Antibody recognition of a helix-turn-helix regulator from Flavobacteriales

The surface covered by this antibody Fv is a patchwork of helices and connecting loops on its target, a helix-turn-helix transcriptional regulator from Flavobacteriales. It offers small nonpolar side chains, exposed backbone groups and charged residues, among them a glutamate on a helix and an aspartate in a loop. All structures and outcomes described here come from computational prediction, and none has been tested by experiment.

Target sequence: MNVVQNIKEIRTAKGINQDVIAEALSVDIAVISKIENGKRELKVNELSKIANCLGVDILYLFTYPKVFVDKESLPPNNDKISVTFEISPDKREHLLKLITGK

Starting design: VH: QVQLVQSGAEVKKPGASVKVSCKASGYTFTKHFISWVRQAPGQGIEWMGWILPLNDYTNYAQKVQGRVTMTTDRSTSTAYMDLRSLRSDDTAVYYCARNGSSSKKSSSSSRGLAVWGQGTTVTVSS VL: DVVMTQSPLSLPVTLGQPASISCRSSQSLVSEDGNNYLNWFQQRPGQSPRRLIYKASNRDSGVPDRFSGSGSGTDFTLKISRVEAEDVGFYYCMQDLELPYTFGGGTKVEIK

Computed backbone of the complex, before any changes:
């Protein structure tokens, strides 16, 4: 359960103020602070808007700092890509649906 | 002093394109959305979309989706709005406006269009 | 899209007297943070819009205190306590709760 921490670290590393995310979500900056402090849960539709603001794929919010690529987009001499996740067992099914696009 | 300075007036034929520029100064260009709005003669104000210069994230209003492209040049702190396939009802004054507060106070952040360019008149006529 | 309706469309006023402009939205403009995401703009003749009020009631920097905003939910009001000659022009409300941002049709303030 570190998507919230990942968002904070990505935002900070890119020098993006909380204001930018607050603008994209149409909330006051205090709401972003609550999200980052774990006092307010993220909604699924908010993840897409946050990823767009940060300029990253939505999957990166989960996998940070690891970067994963589609095997079919690699040069021909690469046969496989490993994907590693650290999630709670009860979130596994939901994450797999996001990754597979189903 | 936060300032947005736009390119000059344009006269175009139907079917042509127009590209309006908006040069920003007085703040960190990459960290704030820039919106584009337009105002047709005798009509209200219409929001066209926004762009975040940091990563070129855009959102376009449905009415202009497919005909508009918003871009930035970070080296010159300039935003651009390119509107294609012009029609007579695209005749308007086009404004860039920065989202967020004109103040440094982060705790009082506002969403609205706090700072506006001077406007660029685009006339589309046969 | 959120529809914004202003009234009146034209507002002749006497110098030194109060003026009031109404704005109504097709849905509540209250966000989860308790704020109303409603702005007021002034457009003097030949000029670009200038923001007067944000979050329904907050005056922007440099805006005279004769301007005040009030209201919540779907009904909002801009008041000018004593109209001055430089207040002539158009006034627009705008919601910034949801994309696309949407504006009221405008109110023309003129000295009678």
């Amino acid at each position: 359960m570190n998507v919230v921490q990942n968002i904070k670290e990505i935002r900070t590393a890119k020098g993006i103020n909380q204001d930018v995310i607050a603008e994209a979500l149409s909330v006051d900056i205090a709401v972003i602070s609550k999200i980052e402090n774990g006092k307010r849960e993220l909604k699924v539709n908010e993840l897409s808007k946050i990823a767009n603001c940060l300029g990253v794929d939505i999957l990166y919010l989960f996998t940070y700092p690891k970067v994963f690529v589609d095997k079919e987009s690699l040069p021909p001499n690469n046969d496989k890509i490993s994907v590693t996740f650290e999630i709670s067992p009860d979130k596994r099914e939901h994450l797999l649906k996001l990754i597979t696009g189903k | 002093q936060v300032q947005l300075v736009q390119s000059g007036a344009e006269v175009k034929k139907p079917g042509a394109s127009v590209k309006v520029s908006c040069k920003a100064s007085g703040y960190t260009f990459t960290k704030h959305f820039i919106s584009w709005v337009r105002q047709a003669p005798g009509q209200g104000i219409e929001w066209m979309g926004w762009i975040l210069p940091l990563n070129d994230y855009t959102n376009y209003a449905q009415k202009v989706q497919g005909r508009v492209t918003m871009t930035t040049d970070r080296s010159t702190s300039t935003a651009y709005m390119d509107l294609r396939s012009l029609r007579s009802d695209d005749t308007a004054v086009y404004y860039c406006a920065r989202n967020g507060s004109s103040s440094k106070k982060s705790s009082s952040s506002s969403r609205g269009l706090a700072v506006w360019g001077q406007g660029t008149t685009v006339t589309v006529s046969s | 899209d959120v529809v914004m309706t202003q009234s009146p469309l034209s507002l002749p006023v006497t110098l030194g007297q109060p003026a009031s402009i109404s704005c109504r939205s097709s849905q509540s403009l209250v966000s989860e943070d308790g704020n109303n995401y409603l702005n007021w703009f002034q457009q003097r003749p030949g000029q670009s819009p200038r923001r007067l009020i944000y979050k329904a009631s907050n005056r922007d920097s440099g805006v005279p205190d004769r301007f005040s905003g009030s209201g919540s939910g779907t009904d909002f009001t801009l008041k000018i306590s004593r109209v001055e000659a430089e207040d002539v022009g158009f006034y627009y409300c705008m919601q910034d709760l949801e994309l696309p941002y949407t504006f009221g049709g405008g109110t023309k303030v003129e000295i009678k």

Binder residues carry the prefix H: for the heavy chain or L: for the light chain, and target residues have no prefix. Numbering runs sequentially along each chain. In the starting model, CDR-H2 lies over Ile16, Val20, Ala24 and the stretch from Asn52 to Gly55. CDR-L1 covers the loop from Ser26 to Asp28 and reaches Arg40, while side chains from both chains converge on Glu23. Each variant is made from, and compared with, the best design so far, called the baseline.

1. H:Lys31→Ser shortens a CDR-H1 residue that hydrogen-bonds to the backbone of Gly15. The replacement is computed to be favorable and enters the baseline. The serine only grazes Val20, the bond to Gly15 is gone, and H:Leu52 no longer rests against Cys53. These losses do not explain a gain. One possibility is that holding a long, flexible lysine in place costs more than its hydrogen bond returns.

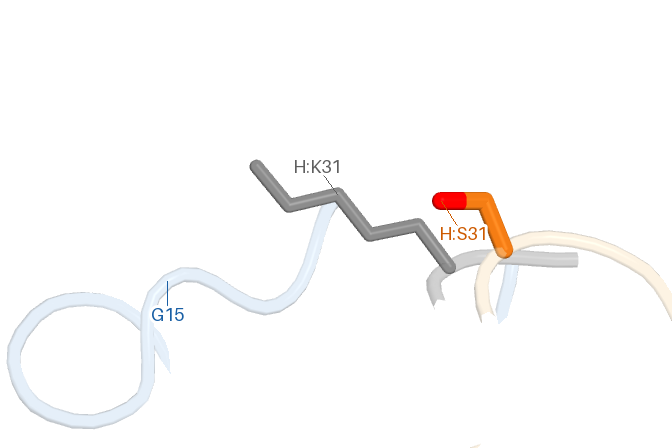
H:Lys31→Ser is shown near Gly15, with the old side chain in gray, the new one in orange and the target residue in blue. Dashes in these pictures mark polar contacts in a single prediction; only those that persist from model to model count as bonds in the text.

2. H:Ser109→Tyr + L:Tyr37→Glu alters a CDR-H3 serine that brushes Asp28 and a CDR-L1 tyrosine that hydrogen-bonds to the backbone of the same residue. Computed binding is about the same, and the baseline stands. The new tyrosine skims Val27, Asp28 and Ile29, while the glutamate brings a negative charge close to that of Asp28. Elsewhere, H:His32 and the backbone of H:Phe33 take over hydrogen bonding to Glu23 from H:Asn99, and CDR-H2 regains contact with Cys53 but loosens at Glu23 and Gly55. Gains and losses may cancel, although the two replacements cannot be judged separately.

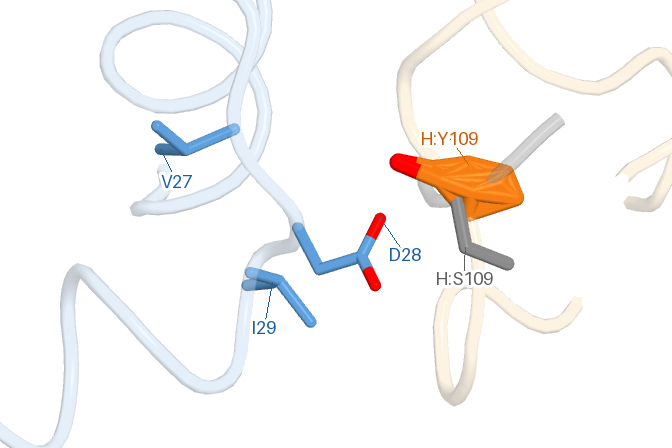
H:Ser109→Tyr is shown with Val27, Asp28 and Ile29.

3. H:Asn99→His puts a ring in place of a CDR-H3 amide that lies against Glu23 and hydrogen-bonds to it. The modelled interface deteriorates, so the asparagine stays. Histidine makes the same kinds of contact with Glu23, but H:Trp50 loses its packing against Glu23 and Ala24. The larger side chain may disturb its neighbors in this particular baseline, a cost that would depend on the surroundings more than on its ability to pair with the glutamate.

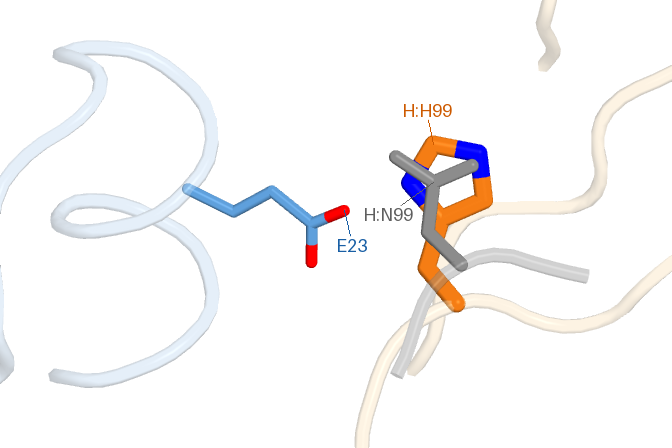
H:Asn99→His is shown beside Glu23.

4. H:Ser108→Thr adds a methyl group to a CDR-H3 residue that has no persistent contact with the target. Computed binding goes down sharply, and the variant is set aside. The binder can no longer be placed on the target with confidence, so there are no reliable new contacts to interpret. Threonine branches close to the backbone and may be incompatible with the shape this loop adopts in the complex.

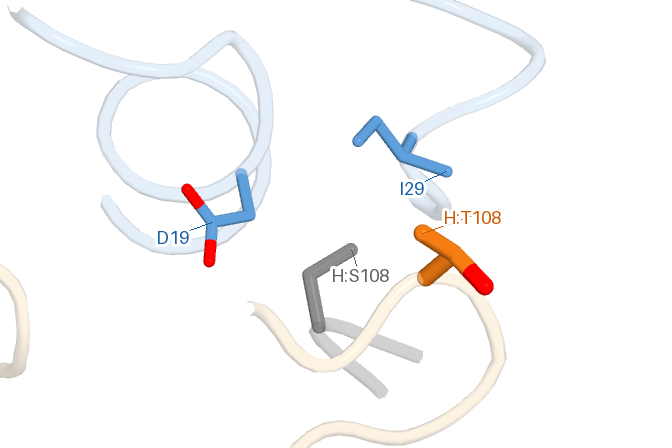
H:Ser108→Thr is shown with Asp19 and Ile29.

5. L:Asp33→Val removes a CDR-L1 carboxylate that sits close to the like charge of Asp28, on a residue that also packs against Asp28 and hydrogen-bonds to its backbone. This replacement is predicted to boost binding and is carried forward. Valine preserves the packing, and L:Ser31, L:Asn35 and L:Tyr37 now hydrogen-bond to the Asp28 side chain. L:Ser31 gives up its bond to the Ser26 backbone, and L:Glu32 draws away from both Val27 and the like-charged Glu46. The likely reason for the gain is relief of repulsion, which lets neutral donors gather around the target's carboxylate.

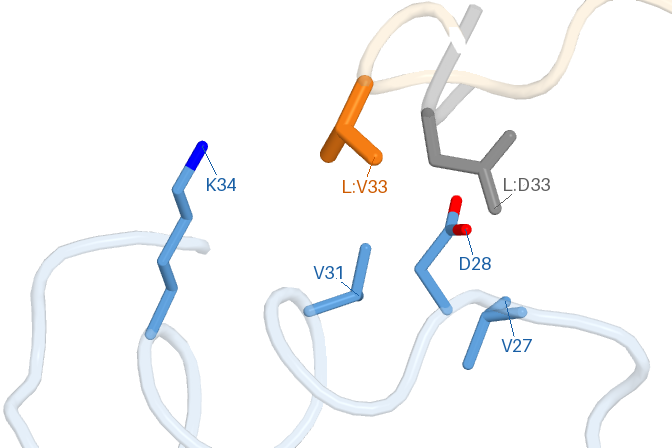
L:Asp33→Val is shown with Val27, Asp28, Val31 and Lys34.

6. H:Asn99→His + H:Ser106→Thr changes two CDR-H3 residues, the asparagine that packs and hydrogen-bonds at Glu23 and a serine in glancing contact with Asp19. Computed binding goes up, and both replacements join the baseline. Histidine maintains the interactions with Glu23, while threonine has no lasting target contact. H:Trp50 again loses Glu23 but this time holds on to Ala24. The contrast with variant 3 could arise from the threonine, from the valine now at L:33, or from their combination with histidine, and the contacts do not settle which.

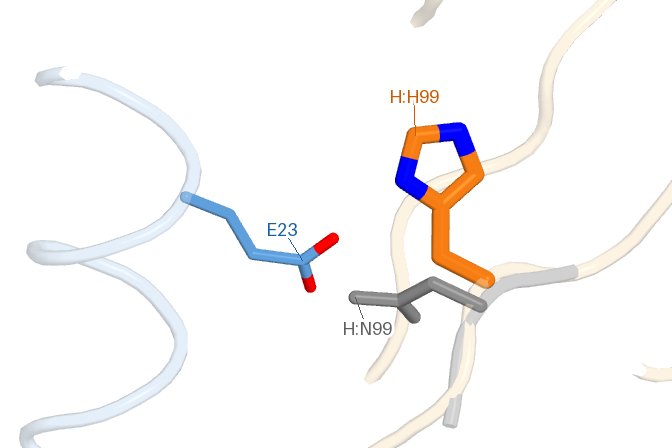
H:Asn99→His is shown with Glu23.

7. L:Val33→Leu + L:Tyr37→Glu replaces two residues that lie against Asp28, the tyrosine also donating a hydrogen bond to it. The pair is computed to be unfavorable and is not kept. Leucine reaches beyond Asp28 to Ala30 and Val31, H:Arg111 gains packing against Val27, and L:Lys55 forms a salt bridge with Asp28. The glutamate, however, puts a like charge where a donor had been. Repulsion plausibly outweighs the added contacts, but the same glutamate is tolerated in variant 2, so the leucine or the reorganized surroundings of Asp28 may share responsibility.

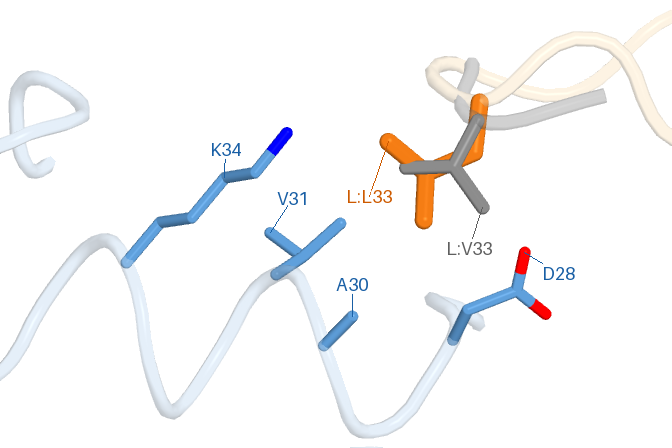
L:Val33→Leu is shown with Asp28, Ala30, Val31 and Lys34.

8. H:Ser101→Thr enlarges a CDR-H3 serine that makes only marginal contact with Asp19. Predicted binding is essentially unchanged, and the baseline keeps its serine. The threonine finds no stable partner on the target. This position appears to contribute little directly and, unlike H:108, to have room for a branched side chain.

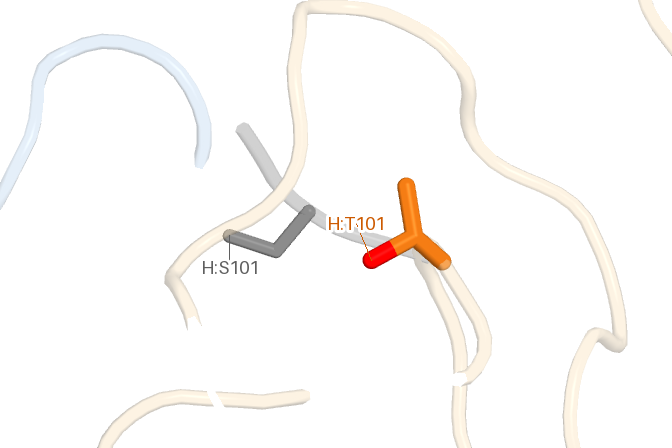
H:Ser101→Thr is shown with the old binder superimposed on the new pose.

9. H:Asn55→Thr + H:Tyr57→Phe modifies CDR-H2, where the asparagine hydrogen-bonds to the backbone of Asn52 and Cys53 and touches Gly55, and the tyrosine rests on Asn52 and Cys53. The modelled interface neither improves nor deteriorates appreciably, so neither replacement is adopted. Threonine keeps the bond to Cys53 and packs along Cys53, Leu54 and Gly55. Phenylalanine retains the ring's contacts and adds Ala24. Extra packing may offset the lost bond to Asn52, and the tyrosine hydroxyl seems dispensable in this pairing.

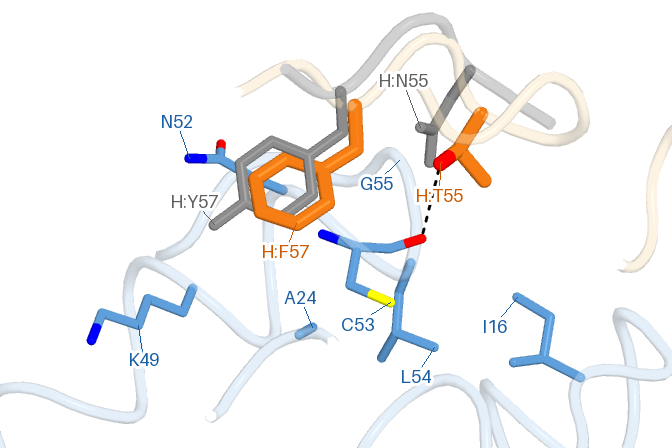
H:Asn55→Thr + H:Tyr57→Phe is shown among target residues including Ala24, Asn52, Cys53, Leu54 and Gly55.

10. H:Asn55→Lys + L:Leu97→Pro exchanges the same backbone-binding asparagine together with a CDR-L3 leucine that lightly touches Ser26. The combination is predicted to diminish binding and is dropped. Lysine lies against Gly55 without the backbone hydrogen bonds, and proline remains at the fringe of Ser26. H:Leu54 gains contact with the target's Leu54 and H:Ser110 with Glu23, but the salt bridge between L:Glu32 and Arg40 disappears. The lost polar interactions are a likely cause, although proline's constraint on the CDR-L3 backbone could also contribute.

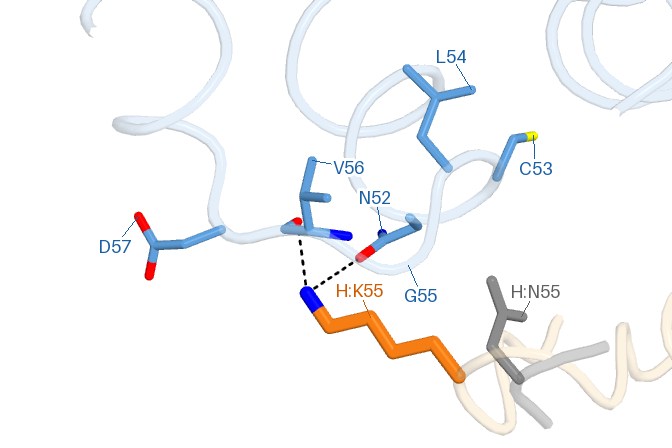
H:Asn55→Lys is shown with the target segment from Asn52 to Asp57.

11. L:Glu32→Tyr + L:Leu97→Tyr substitutes aromatic rings for the glutamate that pairs with Arg40 and packs against Val31, and for the leucine at the edge of Ser26. Computed binding goes down, leaving the baseline as it is. L:Tyr32 loses the glutamate's interactions and merely brushes Asp28, while L:Tyr97 engages Ser26 no more closely than leucine does. Loss of the Arg40 salt bridge, shared with variant 10, is the simplest explanation, but both variants also change L:97.

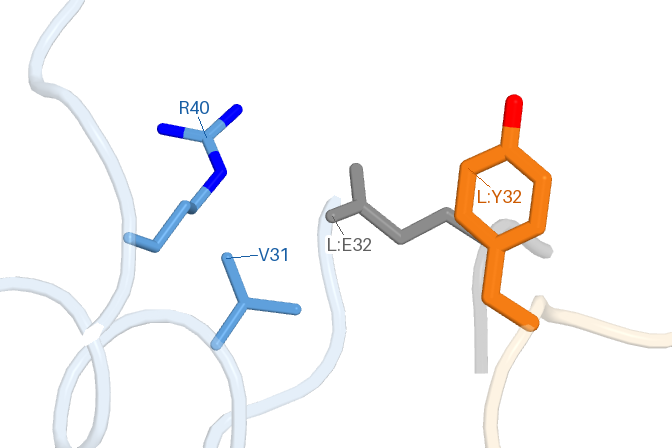
L:Glu32→Tyr is shown with Val31 and Arg40.

12. H:Arg111→Ser truncates a CDR-H3 arginine that stretches across Glu23 and Ser26 and hydrogen-bonds to the backbone of Val27. The replacement is computed to be strongly unfavorable, and arginine is retained. Serine scarcely reaches Glu23. L:Asn35 gains packing against Asp28 and L:Tyr37 bonds to the backbone of Val27 and Asp28, without making up the loss. Arginine probably suits this site because its length and hydrogen-bond donors link the target's helix to the adjoining loop, while its positive charge complements an acidic neighborhood.

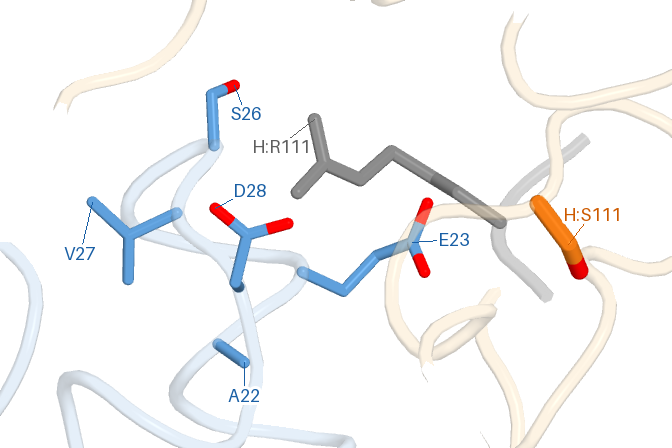
H:Arg111→Ser is shown with Ala22, Glu23, Ser26, Val27 and Asp28.

13. H:Pro53→Thr + L:Leu97→Val changes a CDR-H2 proline with no sustained target contact and the leucine that grazes Ser26. The modelled interface improves, and the pair passes into the baseline. Threonine likewise makes no sustained contact, and valine is just as peripheral to Ser26, so direct interactions do not account for the result. A change in loop shape or flexibility is possible, and neither replacement can be credited alone.

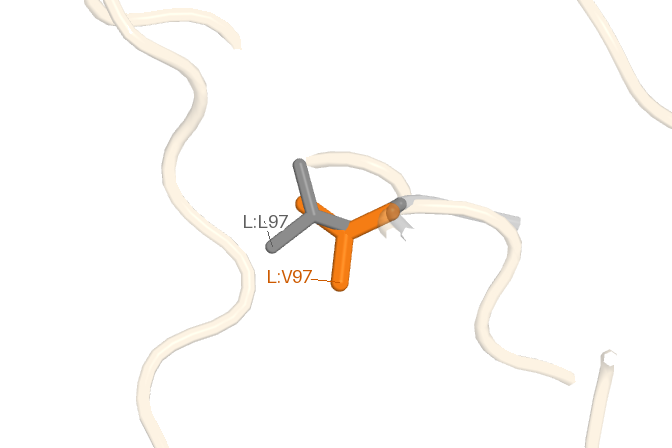
L:Leu97→Val is shown with no target residue near enough to be drawn.

14. H:Ser31→Asn + L:Tyr37→Ser replaces the serine that skims Val20 and the tyrosine that packs against Asp28 and hydrogen-bonds to it. The effect is computed to be roughly neutral, and the baseline is unaltered. Asparagine makes faint contact with Gly15, Ile16 and Val20, while the new serine has no regular contact with the target. L:Tyr37 thus seems less important than its interactions suggest, perhaps because L:Ser31 and L:Asn35 still serve Asp28, though compensation by the new asparagine cannot be excluded.

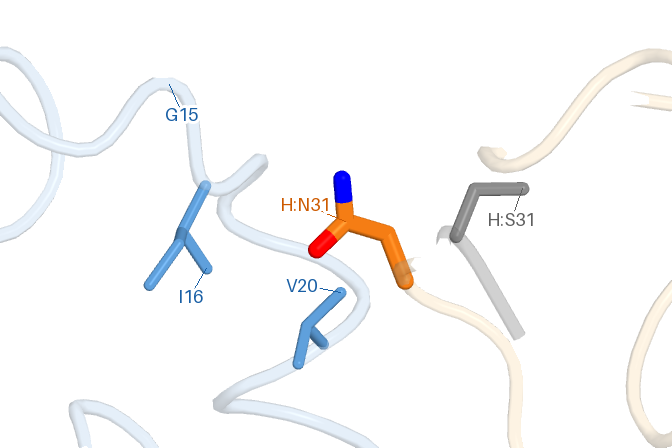
H:Ser31→Asn is shown with Gly15, Ile16 and Val20.

15. H:His99→Asn restores the original residue where histidine lies against Glu23 and hydrogen-bonds to it. Computed binding holds about level, so histidine remains. Asparagine makes equivalent contacts, and L:Tyr101 regains a hydrogen bond to Glu23. Together with variants 3 and 6, this suggests that either side chain can partner the glutamate and that any preference depends on the rest of the binder.

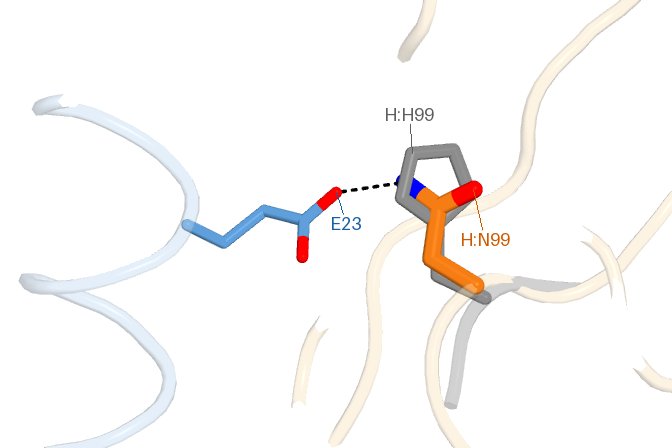
H:His99→Asn is shown next to Glu23.

The best design overall is variant 13, which differs from the start by H:Lys31→Ser + H:Pro53→Thr + H:Asn99→His + H:Ser106→Thr + L:Asp33→Val + L:Leu97→Val. Its predicted binding is far better than that of the starting design, and its interface is modelled with confidence.

Final design: VH: QVQLVQSGAEVKKPGASVKVSCKASGYTFTSHFISWVRQAPGQGIEWMGWILTLNDYTNYAQKVQGRVTMTTDRSTSTAYMDLRSLRSDDTAVYYCARHGSSSKKTSSSSRGLAVWGQGTTVTVSS VL: DVVMTQSPLSLPVTLGQPASISCRSSQSLVSEVGNNYLNWFQQRPGQSPRRLIYKASNRDSGVPDRFSGSGSGTDFTLKISRVEAEDVGFYYCMQDVELPYTFGGGTKVEIK

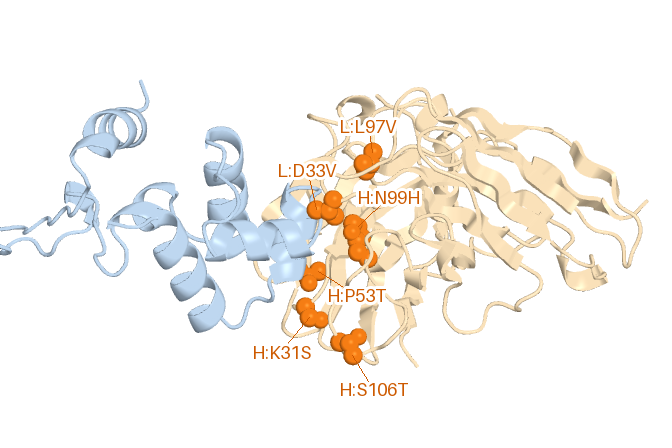
The whole final complex is shown with the target in pale blue, the binder in pale orange and the side chains that differ from the start as orange spheres.

Against this target, the predictions favor a binder that meets Glu23 and Asp28 with hydrogen-bond donors and close packing. The clearest preference is for arginine at H:111, spanning Glu23 and the backbone of Ser26 and Val27, with histidine or asparagine at H:99 as a partner for Glu23. Around Asp28, they favor a compact, uncharged side chain such as valine at L:33, accompanied by neutral donors at L:31 and L:35, while the tyrosine at L:37 appears more negotiable. Negative charge seems useful at L:32, where it meets Arg40.

On the other side of the site, the models place H:Phe33, H:Trp50, H:Leu52, H:Leu54 and an aromatic ring at H:57 over Ile16, Val20, Ala24 and Cys53, although of these positions only H:57 is varied. The predictions favor serine over lysine at H:31 and are consistent with a short polar residue at H:55 that can bond to the target backbone. They argue against carboxylates beside Asp28, especially at L:33, against shortening H:Arg111, and against combinations that sacrifice the Arg40 salt bridge. They also favor keeping serine at H:108, where one added methyl group is computed to be very costly even though the serine has no steady hold on the target.